# Fitting a minibinder to an arginine-rich surface

The site on this target, a pyridoxamine 5'-phosphate oxidase N-terminal domain-containing protein from Actinomycetes, mixes positively charged arginines with proline, methionine and tryptophan. Arginine offers both a charged tip and a hydrocarbon stem, so the chemical problem is where to pair charges and where to bury surface.

Target sequence: MSDHPYDVELDPRYTSPGAQPAQWTETRTTLAEAELYWISTVRPSPRPHITPVAGAWHDGALWFCSQPHERKVRNLVSNPRCSLLTGTNRMDSGVDIVLEGQAERVTDARRLEEAAEVFRHKYGPRWDYVVEKDMLSGSVGRSWAFSVAPRTVFAFTKGLVAQTRWSFAP

Starting minibinder, 72 residues: GELRVSADQFTPEDFDEIVDNYSDATIAAIYAVINAYDPEDGLAAGLDPHDVIDRIAAEHGVDAEDVRNALR

Modelled complex:
């Protein structure tokens, strides 16, 4: 899937005079290189559930893995809508990025093999997933792999403050 | 046997067995029952598990006995 946004907006209410929109390719690189993300999922009740996850940018989407018993997986089975975010936890430096989309469980062995290699490259040999049927097997057990193609991405740039939004085709 | 309906009655290995042995539609129904009995925000407290299973299986278009078997 292509990760080319069809629209970009700068929010004038939350943007310093003279600031320019963040660039998608730079924002994508920052998103892809982040070591840790927080994923927000929706309980059926409904109410939010947020946990940290490792993640990997691959094939125009942000991927993560989670074991079938975990709350976020049970939430995603009911409602695939989610957000993934990464940021600096600093008021005045860097950029915070929020990706909104739907989690797709990936069962295709070739796609799983590709994702496993991206995780190993990013995190090192202790992220040594092996494809086992339609799951990824690691040191702590078997996980489902999820791919989240962006529908909307926000960048909250600090310093010369800018709030940029990109929109993506489904 | 007795039905287990709360997530804390299942080990991670029990969930692995469920996802290995049931279709995606049936897994979704099983998870819906477990979620309905969540102690903190489930809506099925006090309801007969057999009635909840029958309703959810029908809603998901799956065999209620498969859902029941997974929760034993």
């Amino acid at each position: 899937m292509s990760d080319h946004p069809y629209d970009v907006e700068l929010d004038p209410r939350y943007t310093s005079p003279g600031a320019q929109p963040a660039q998608w390719t730079e924002t994508r690189t920052t998103l892809a290189e982040a070591e840790l993300y927080w994923i927000s999922t929706v309980r059926p009740s409904p109410r939010p559930h947020i946990t940290p996850v490792a993640g990997a940018w691959h094939d125009g989407a942000l991927w993560f893995c989670s074991q079938p018993h975990e709350r976020k997986v049970r939430n995603l089975v009911s409602n695939p809508r989610c957000s993934l975010l990464t940021g600096t936890n600093r008021m005045d430096s860097g950029v915070d990025i929020v990706l909104e989309g739907q989690a797709e469980r990936v069962t295709d062995a070739r796609r799983l093999e590709e994702a496993a290699e991206v995780f190993r490259h990013k995190y090192g040999p202790r992220w040594d997933y092996v494809v086992e049927k339609d799951m990824l097997s690691g040191s702590v057990g078997r996980s489902w792999a999820f791919s989240v193609a962006p529908r909307t991405v926000f960048a909250f740039t600090k310093g010369l403050v800018a709030q940029t939004r990109w929109s993506f085709a489904p | 046997g007795e039905l287990r309906v709360s997530a804390d009655q299942f080990t991670p290995e029990d969930f692995d067995e469920i996802v290995d042995n049931y279709s995606d539609a049936t897994i979704a129904a099983i998870y819906a029952v477990i979620n309905a009995y969540d102690p903190e925000d489930g809506l099925a407290a006090g309801l007969d598990p057999h009635d909840v299973i029958d309703r959810i299986a029908a809603e998901h278009g799956v065999d209620a006995e498969d859902v029941r078997n997974a929760l034993r």

However plausible they look, all structures and binding effects here are computed, not measured. Each candidate modifies the incumbent, the best design so far, and is compared with it. Substituted residues belong to the binder, and the partners they touch belong to the target.

## V19->A + D24->E + Y31->E

V19, in helix 1, rests on target P68 and W144. In helix 2, D24 pairs with R105, while Y31 lies against R74 and V77 and hydrogen-bonds to the P68 backbone. The candidate is predicted to weaken binding sharply and has no reliable pose. Lost nonpolar packing at 19 and 31 is a plausible cause, though no substitution is isolated.

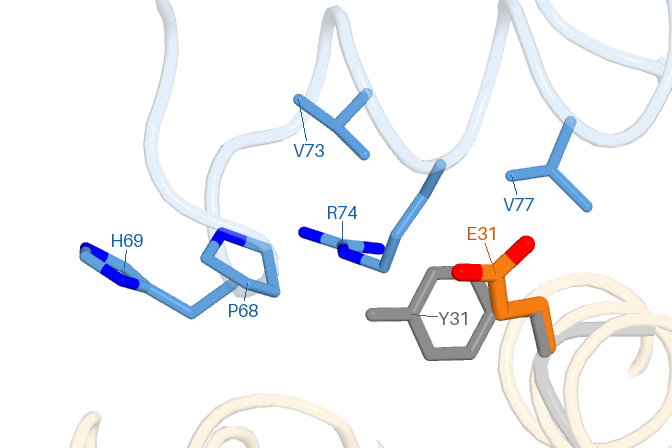
Y31->E is overlaid on the earlier pose near target P68, R74 and V77, with the old side chain gray, the new one orange and target residues blue. These views use one predicted model apiece and draw its polar contacts as dashes; only those that persist from model to model count as bonds in the text.

## D41->N

Loop residue D41 forms salt bridges with target R43 and R47 and a hydrogen bond with S45. This substitution alone is predicted to weaken binding greatly, leaving the binder's placement uncertain. Asparagine has nearly the same shape as aspartate, which suggests that the charge is what matters.

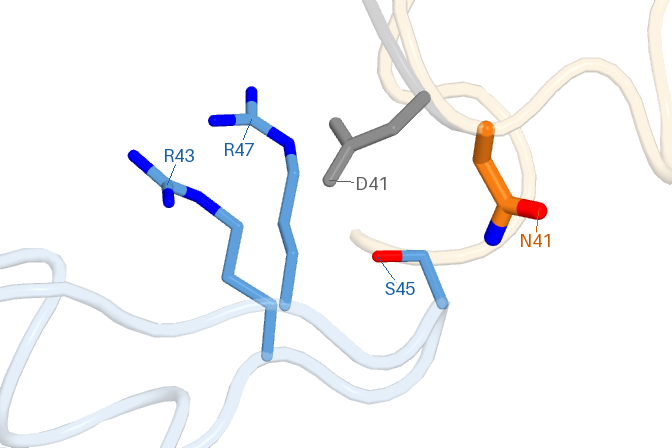
D41->N is overlaid on the earlier pose beside target R43, S45 and R47.

## F15->N + V19->W + E40->W

F15 touches target H69 and R74, V19 touches P68 and W144, and E40 pairs with R47 from the loop. Predicted binding weakens severely, and no dependable pose emerges. Removing the ring at 15 or crowding position 19 could contribute, but the effects cannot be separated.

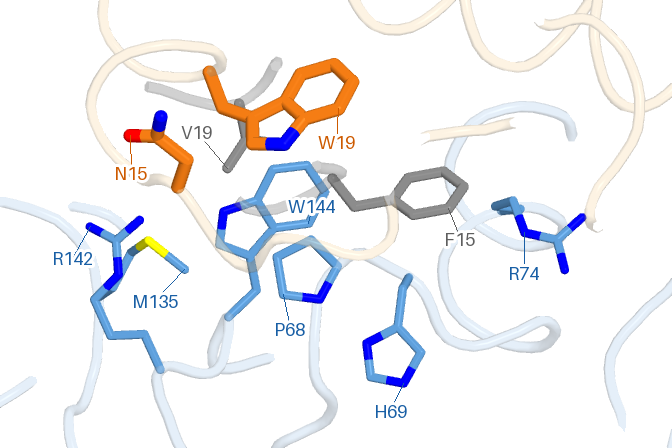
V19->W and F15->N are overlaid on the earlier pose near target P68, H69, R74 and W144.

## D16->Y

D16, in helix 1, only grazes target P68 and R142. Tyrosine is predicted to strengthen binding, and this candidate becomes the incumbent. Y16 lies against both residues and hydrogen-bonds to Q67 and the R142 backbone. Even beside an arginine, a ring that fills space apparently offers more than a loosely placed acid.

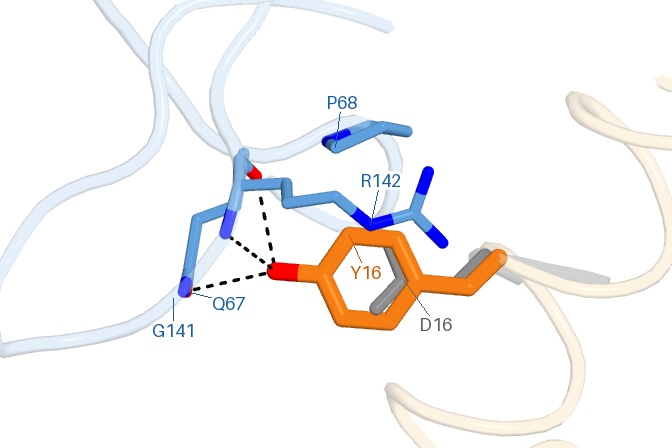
D16->Y is shown with target Q67, P68 and R142.

## V19->F + Y31->R + D41->V

V19 now sits among target P68, M135 and W144. Y31 still meets P68, R74 and V77, and D41 bridges R43 and R47. Together the substitutions are predicted to weaken binding drastically, with no trustworthy pose. Losing the charge at 41 may suffice, as D41->N suggests, and arginine at 31 could also repel target R74.

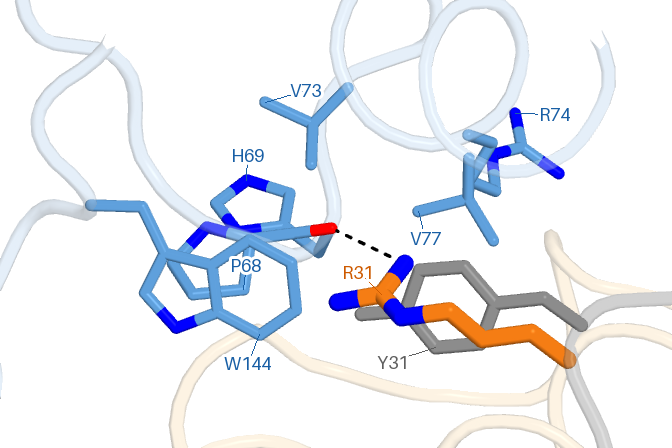
Y31->R is shown near target P68, R74, V77 and W144.

## P12->K + F15->Q + E40->P

In helix 1, P12 and F15 both touch target H69, and F15 also reaches R74. E40 pairs with R47. Binding is predicted to weaken greatly. K12 gains a hydrogen bond to the V140 backbone, but Q15 loses R74 and P40 scarcely reaches R47. Binder Y16 also loses its bond to Q67, and D41 its bridge to R43, so the disturbance seems to spread beyond the substituted positions.

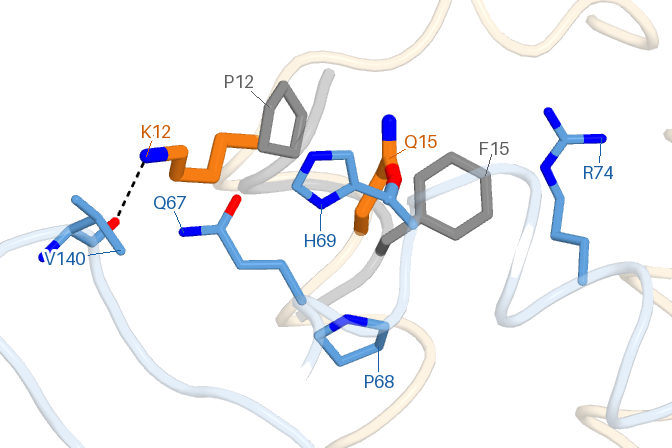
F15->Q and P12->K appear with target H69, R74 and V140.

## F10->L

F10 lies in a loop and makes no lasting contact with the target. Leucine is predicted to strengthen binding and is carried forward with Y16. It makes no lasting contact either, so the interface contacts do not explain the gain.

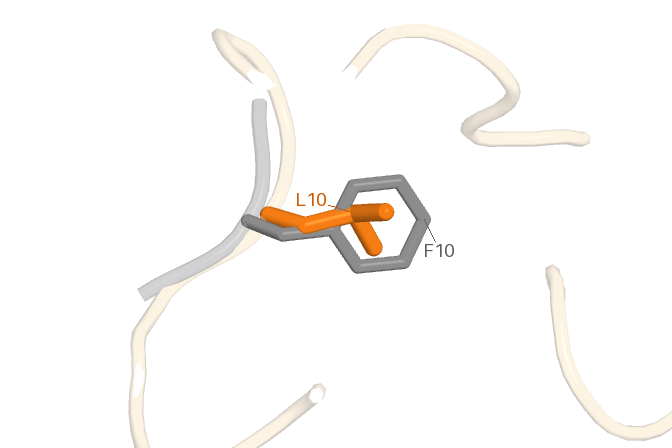
F10->L is shown with no target residue close enough to draw.

## D41->E

D41 touches target S45 and bridges R43 and R47. The longer acid leaves predicted binding about the same, and the incumbent stays. E41 keeps both bridges, reaches P44 and hydrogen-bonds to S45. Retaining the charge appears to count for more than the added contacts.

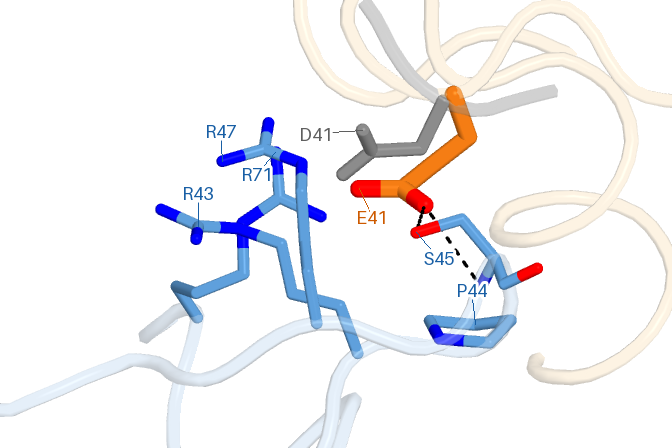
D41->E is shown among target R43, P44, S45 and R47.

## A7->W + P12->L + D20->E

Loop residue A7 brushes target R74, while in helix 1 P12 touches H69 and D20 pairs with R142. This combination is predicted to weaken binding sharply. W7 settles against R74, L12 reaches Q67 as well as H69, and E20 keeps the bridge, but binder F15 loses R74. The tryptophan may displace F15, although the contacts do not clearly account for so large a loss.

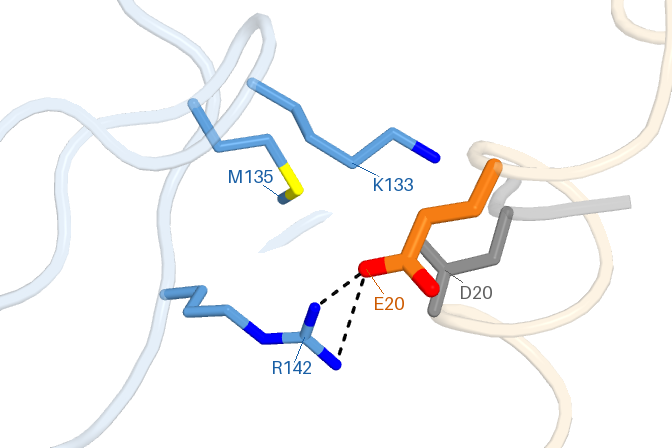
D20->E appears near target K133, M135 and R142.

## Y37->L + D41->E + A44->G

Neither Y37 in helix 2 nor A44 in the following loop steadily touches the target, whereas D41 bridges R43 and R47. The candidate is predicted to strengthen binding, and all three substitutions enter the incumbent. E41 keeps the bridges and adds P44 packing and an S45 hydrogen bond. Elsewhere, binder A7 meets R74, I27 meets W144 and N35 bonds to S78, while E40 gives up R47. Since D41->E alone changes little, the other substitutions probably contribute, perhaps by reseating the loop.

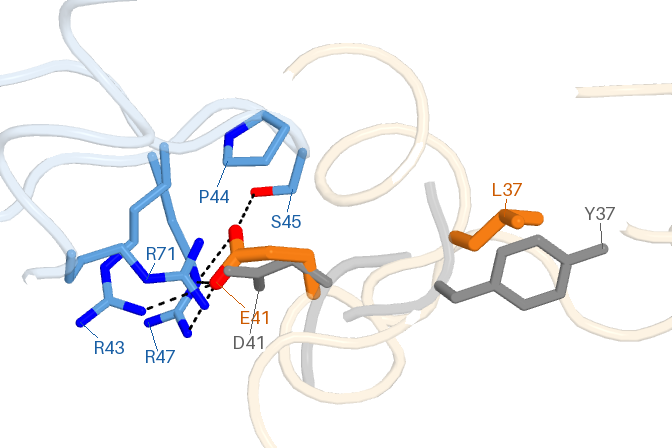
D41->E and Y37->L are shown with target R43, P44, S45 and R47.

## I34->L

I34, in helix 2, has no stable target partner. Predicted binding is essentially unchanged, and isoleucine stays. Leucine finds no partner either, consistent with a conservative swap outside the main contacts.

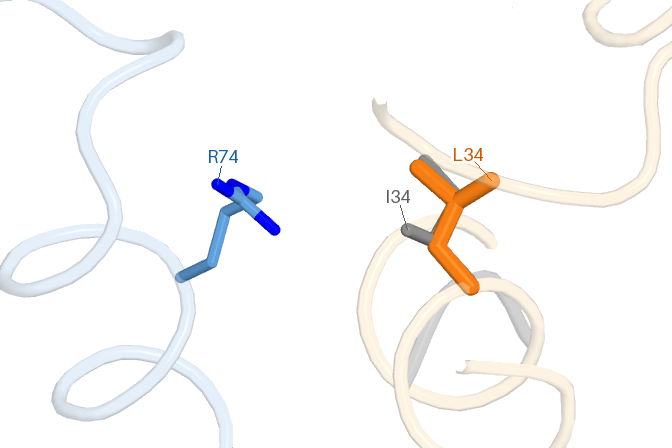
I34->L is shown near target R74.

## L43->Y

Binder loop residue L43 rests against target P44. Tyrosine is predicted to weaken binding greatly. It trades that packing for hydrogen bonds to the P44 and S45 backbone, and binder N35 loses its bond to S78. The larger, more polar side chain may shift the loop at a cost that the new bonds cannot repay.

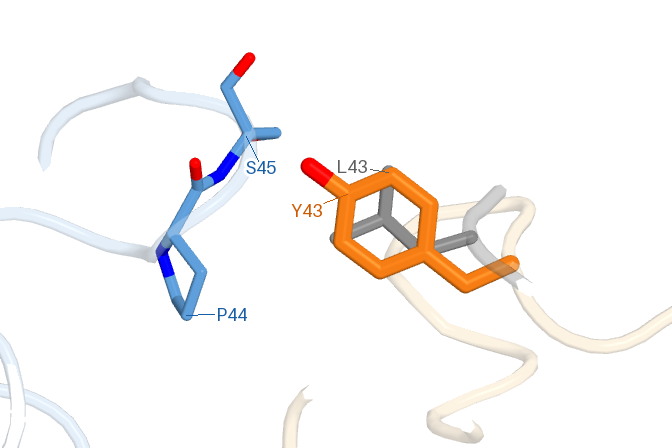
L43->Y appears beside target P44 and S45.

## D38->V

D38, in the same loop, forms a salt bridge with target R71. Its replacement is predicted to weaken binding. Valine makes no steady contact, binder E40 loses its own bridge to R71, and E41 loses packing against R43 and P44. D38 therefore seems to help position its acidic neighbours as well as supplying charge.

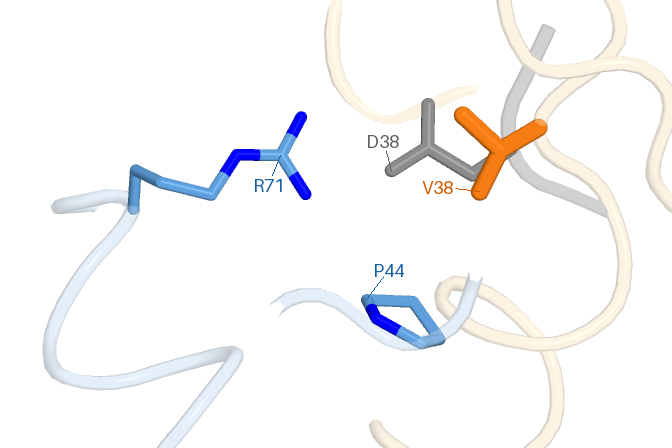
D38->V is shown with target P44 and R71.

## F15->M + V19->I + E41->Q

F15 covers target P68, H69 and R74, V19 meets P68, M135 and W144, and E41 bridges R43 and R47. A large weakening of binding is predicted. M15 retains only H69, I19 loses M135, and Q41 keeps its S45 hydrogen bond but forms no salt bridge. The lost charge echoes D41->N, though thinner packing along helix 1 may share the blame.

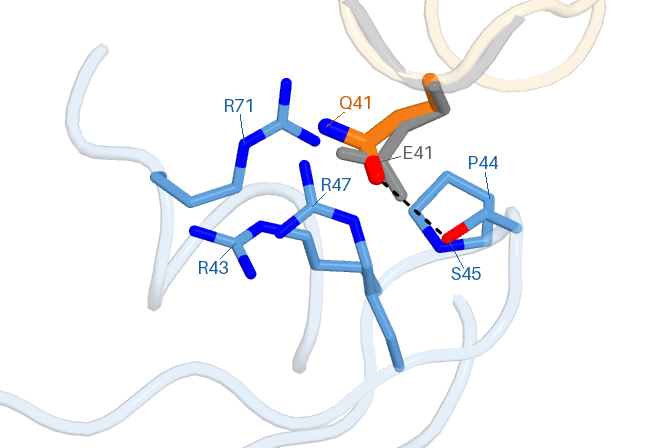
E41->Q appears among target R43, S45, R47 and R71.

## E40->Q

E40 now bridges target R43 and R71. With glutamine, predicted binding holds roughly level, and the incumbent is kept. Q40 hydrogen-bonds to R71, which suggests that a neutral polar group suffices here, unlike at position 41.

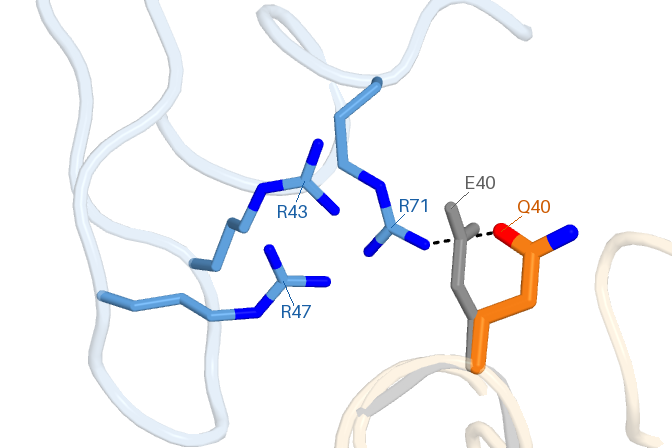
E40->Q is shown with target R43, R47 and R71.

## Y22->N + N35->D + E41->D

Loop residue Y22 has no steady partner. N35, in helix 2, touches target P44 and bonds to S78 and the R74 backbone, while E41 bridges R43 and R47. The candidate is predicted to weaken binding. D35 exchanges its hydrogen bonds for bridges to R71 and R74, D41 loses R43, and binder F15 and Y16 lose some packing. The extra charge pairing apparently fails to offset a poorer fit.

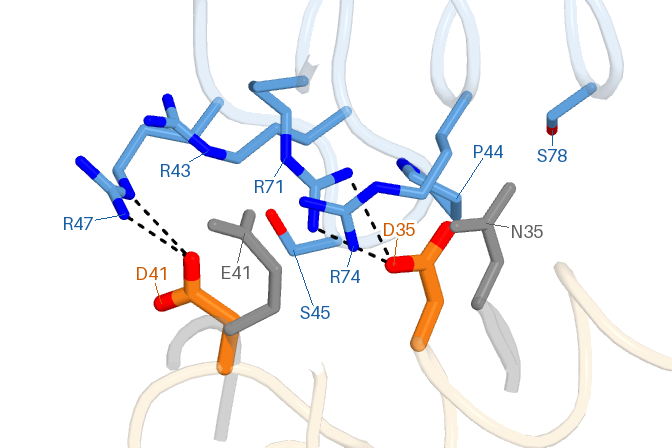
E41->D and N35->D appear with target R43, R47, R71, R74 and S78.

## The final design

The best design carries F10->L + D16->Y + Y37->L + D41->E + A44->G. It is predicted to bind far more strongly than the starting design, and its interface is modelled with confidence.

Final sequence: GELRVSADQLTPEDFYEIVDNYSDATIAAIYAVINALDPEEGLGAGLDPHDVIDRIAAEHGVDAEDVRNALR

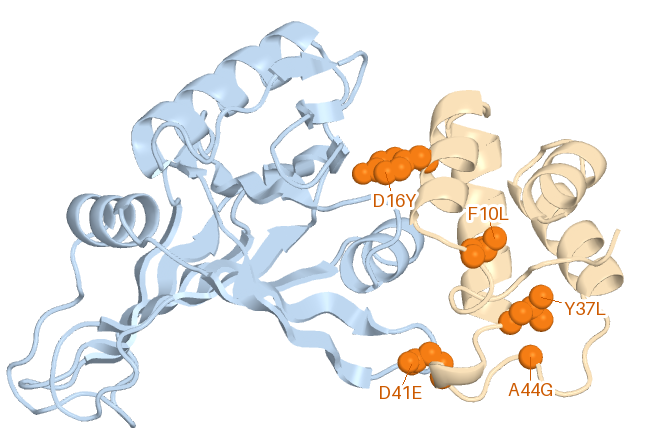
The final complex has the target in pale blue and the binder in pale orange, with side chains that differ from the start as orange spheres.

## What this target wants

The predictions favor an acidic loop facing target R43, R47 and R71. The clearest requirement is a carboxylate at binder position 41, supported by D38, while position 40 tolerates a neutral amide. Binder D20 and D24 add bridges to R142 and R105, though neither is tested alone.

Around target P68, H69, R74, M135 and W144, the favored design relies on packing: tyrosine at 16, rings at 15 and 31, and a compact valine at 19. Of these, only Y16 has its effect isolated. Binder N35 supplies hydrogen bonds, and leucine at 43 suits target P44. Leucine at 10 also helps predicted binding without a steady contact.

The predictions argue against neutralizing position 41, placing valine at 38 or tyrosine at 43, and disturbing several packing residues at once. A new hydrogen bond or salt bridge is no assurance of stronger predicted binding when existing contacts are lost with it.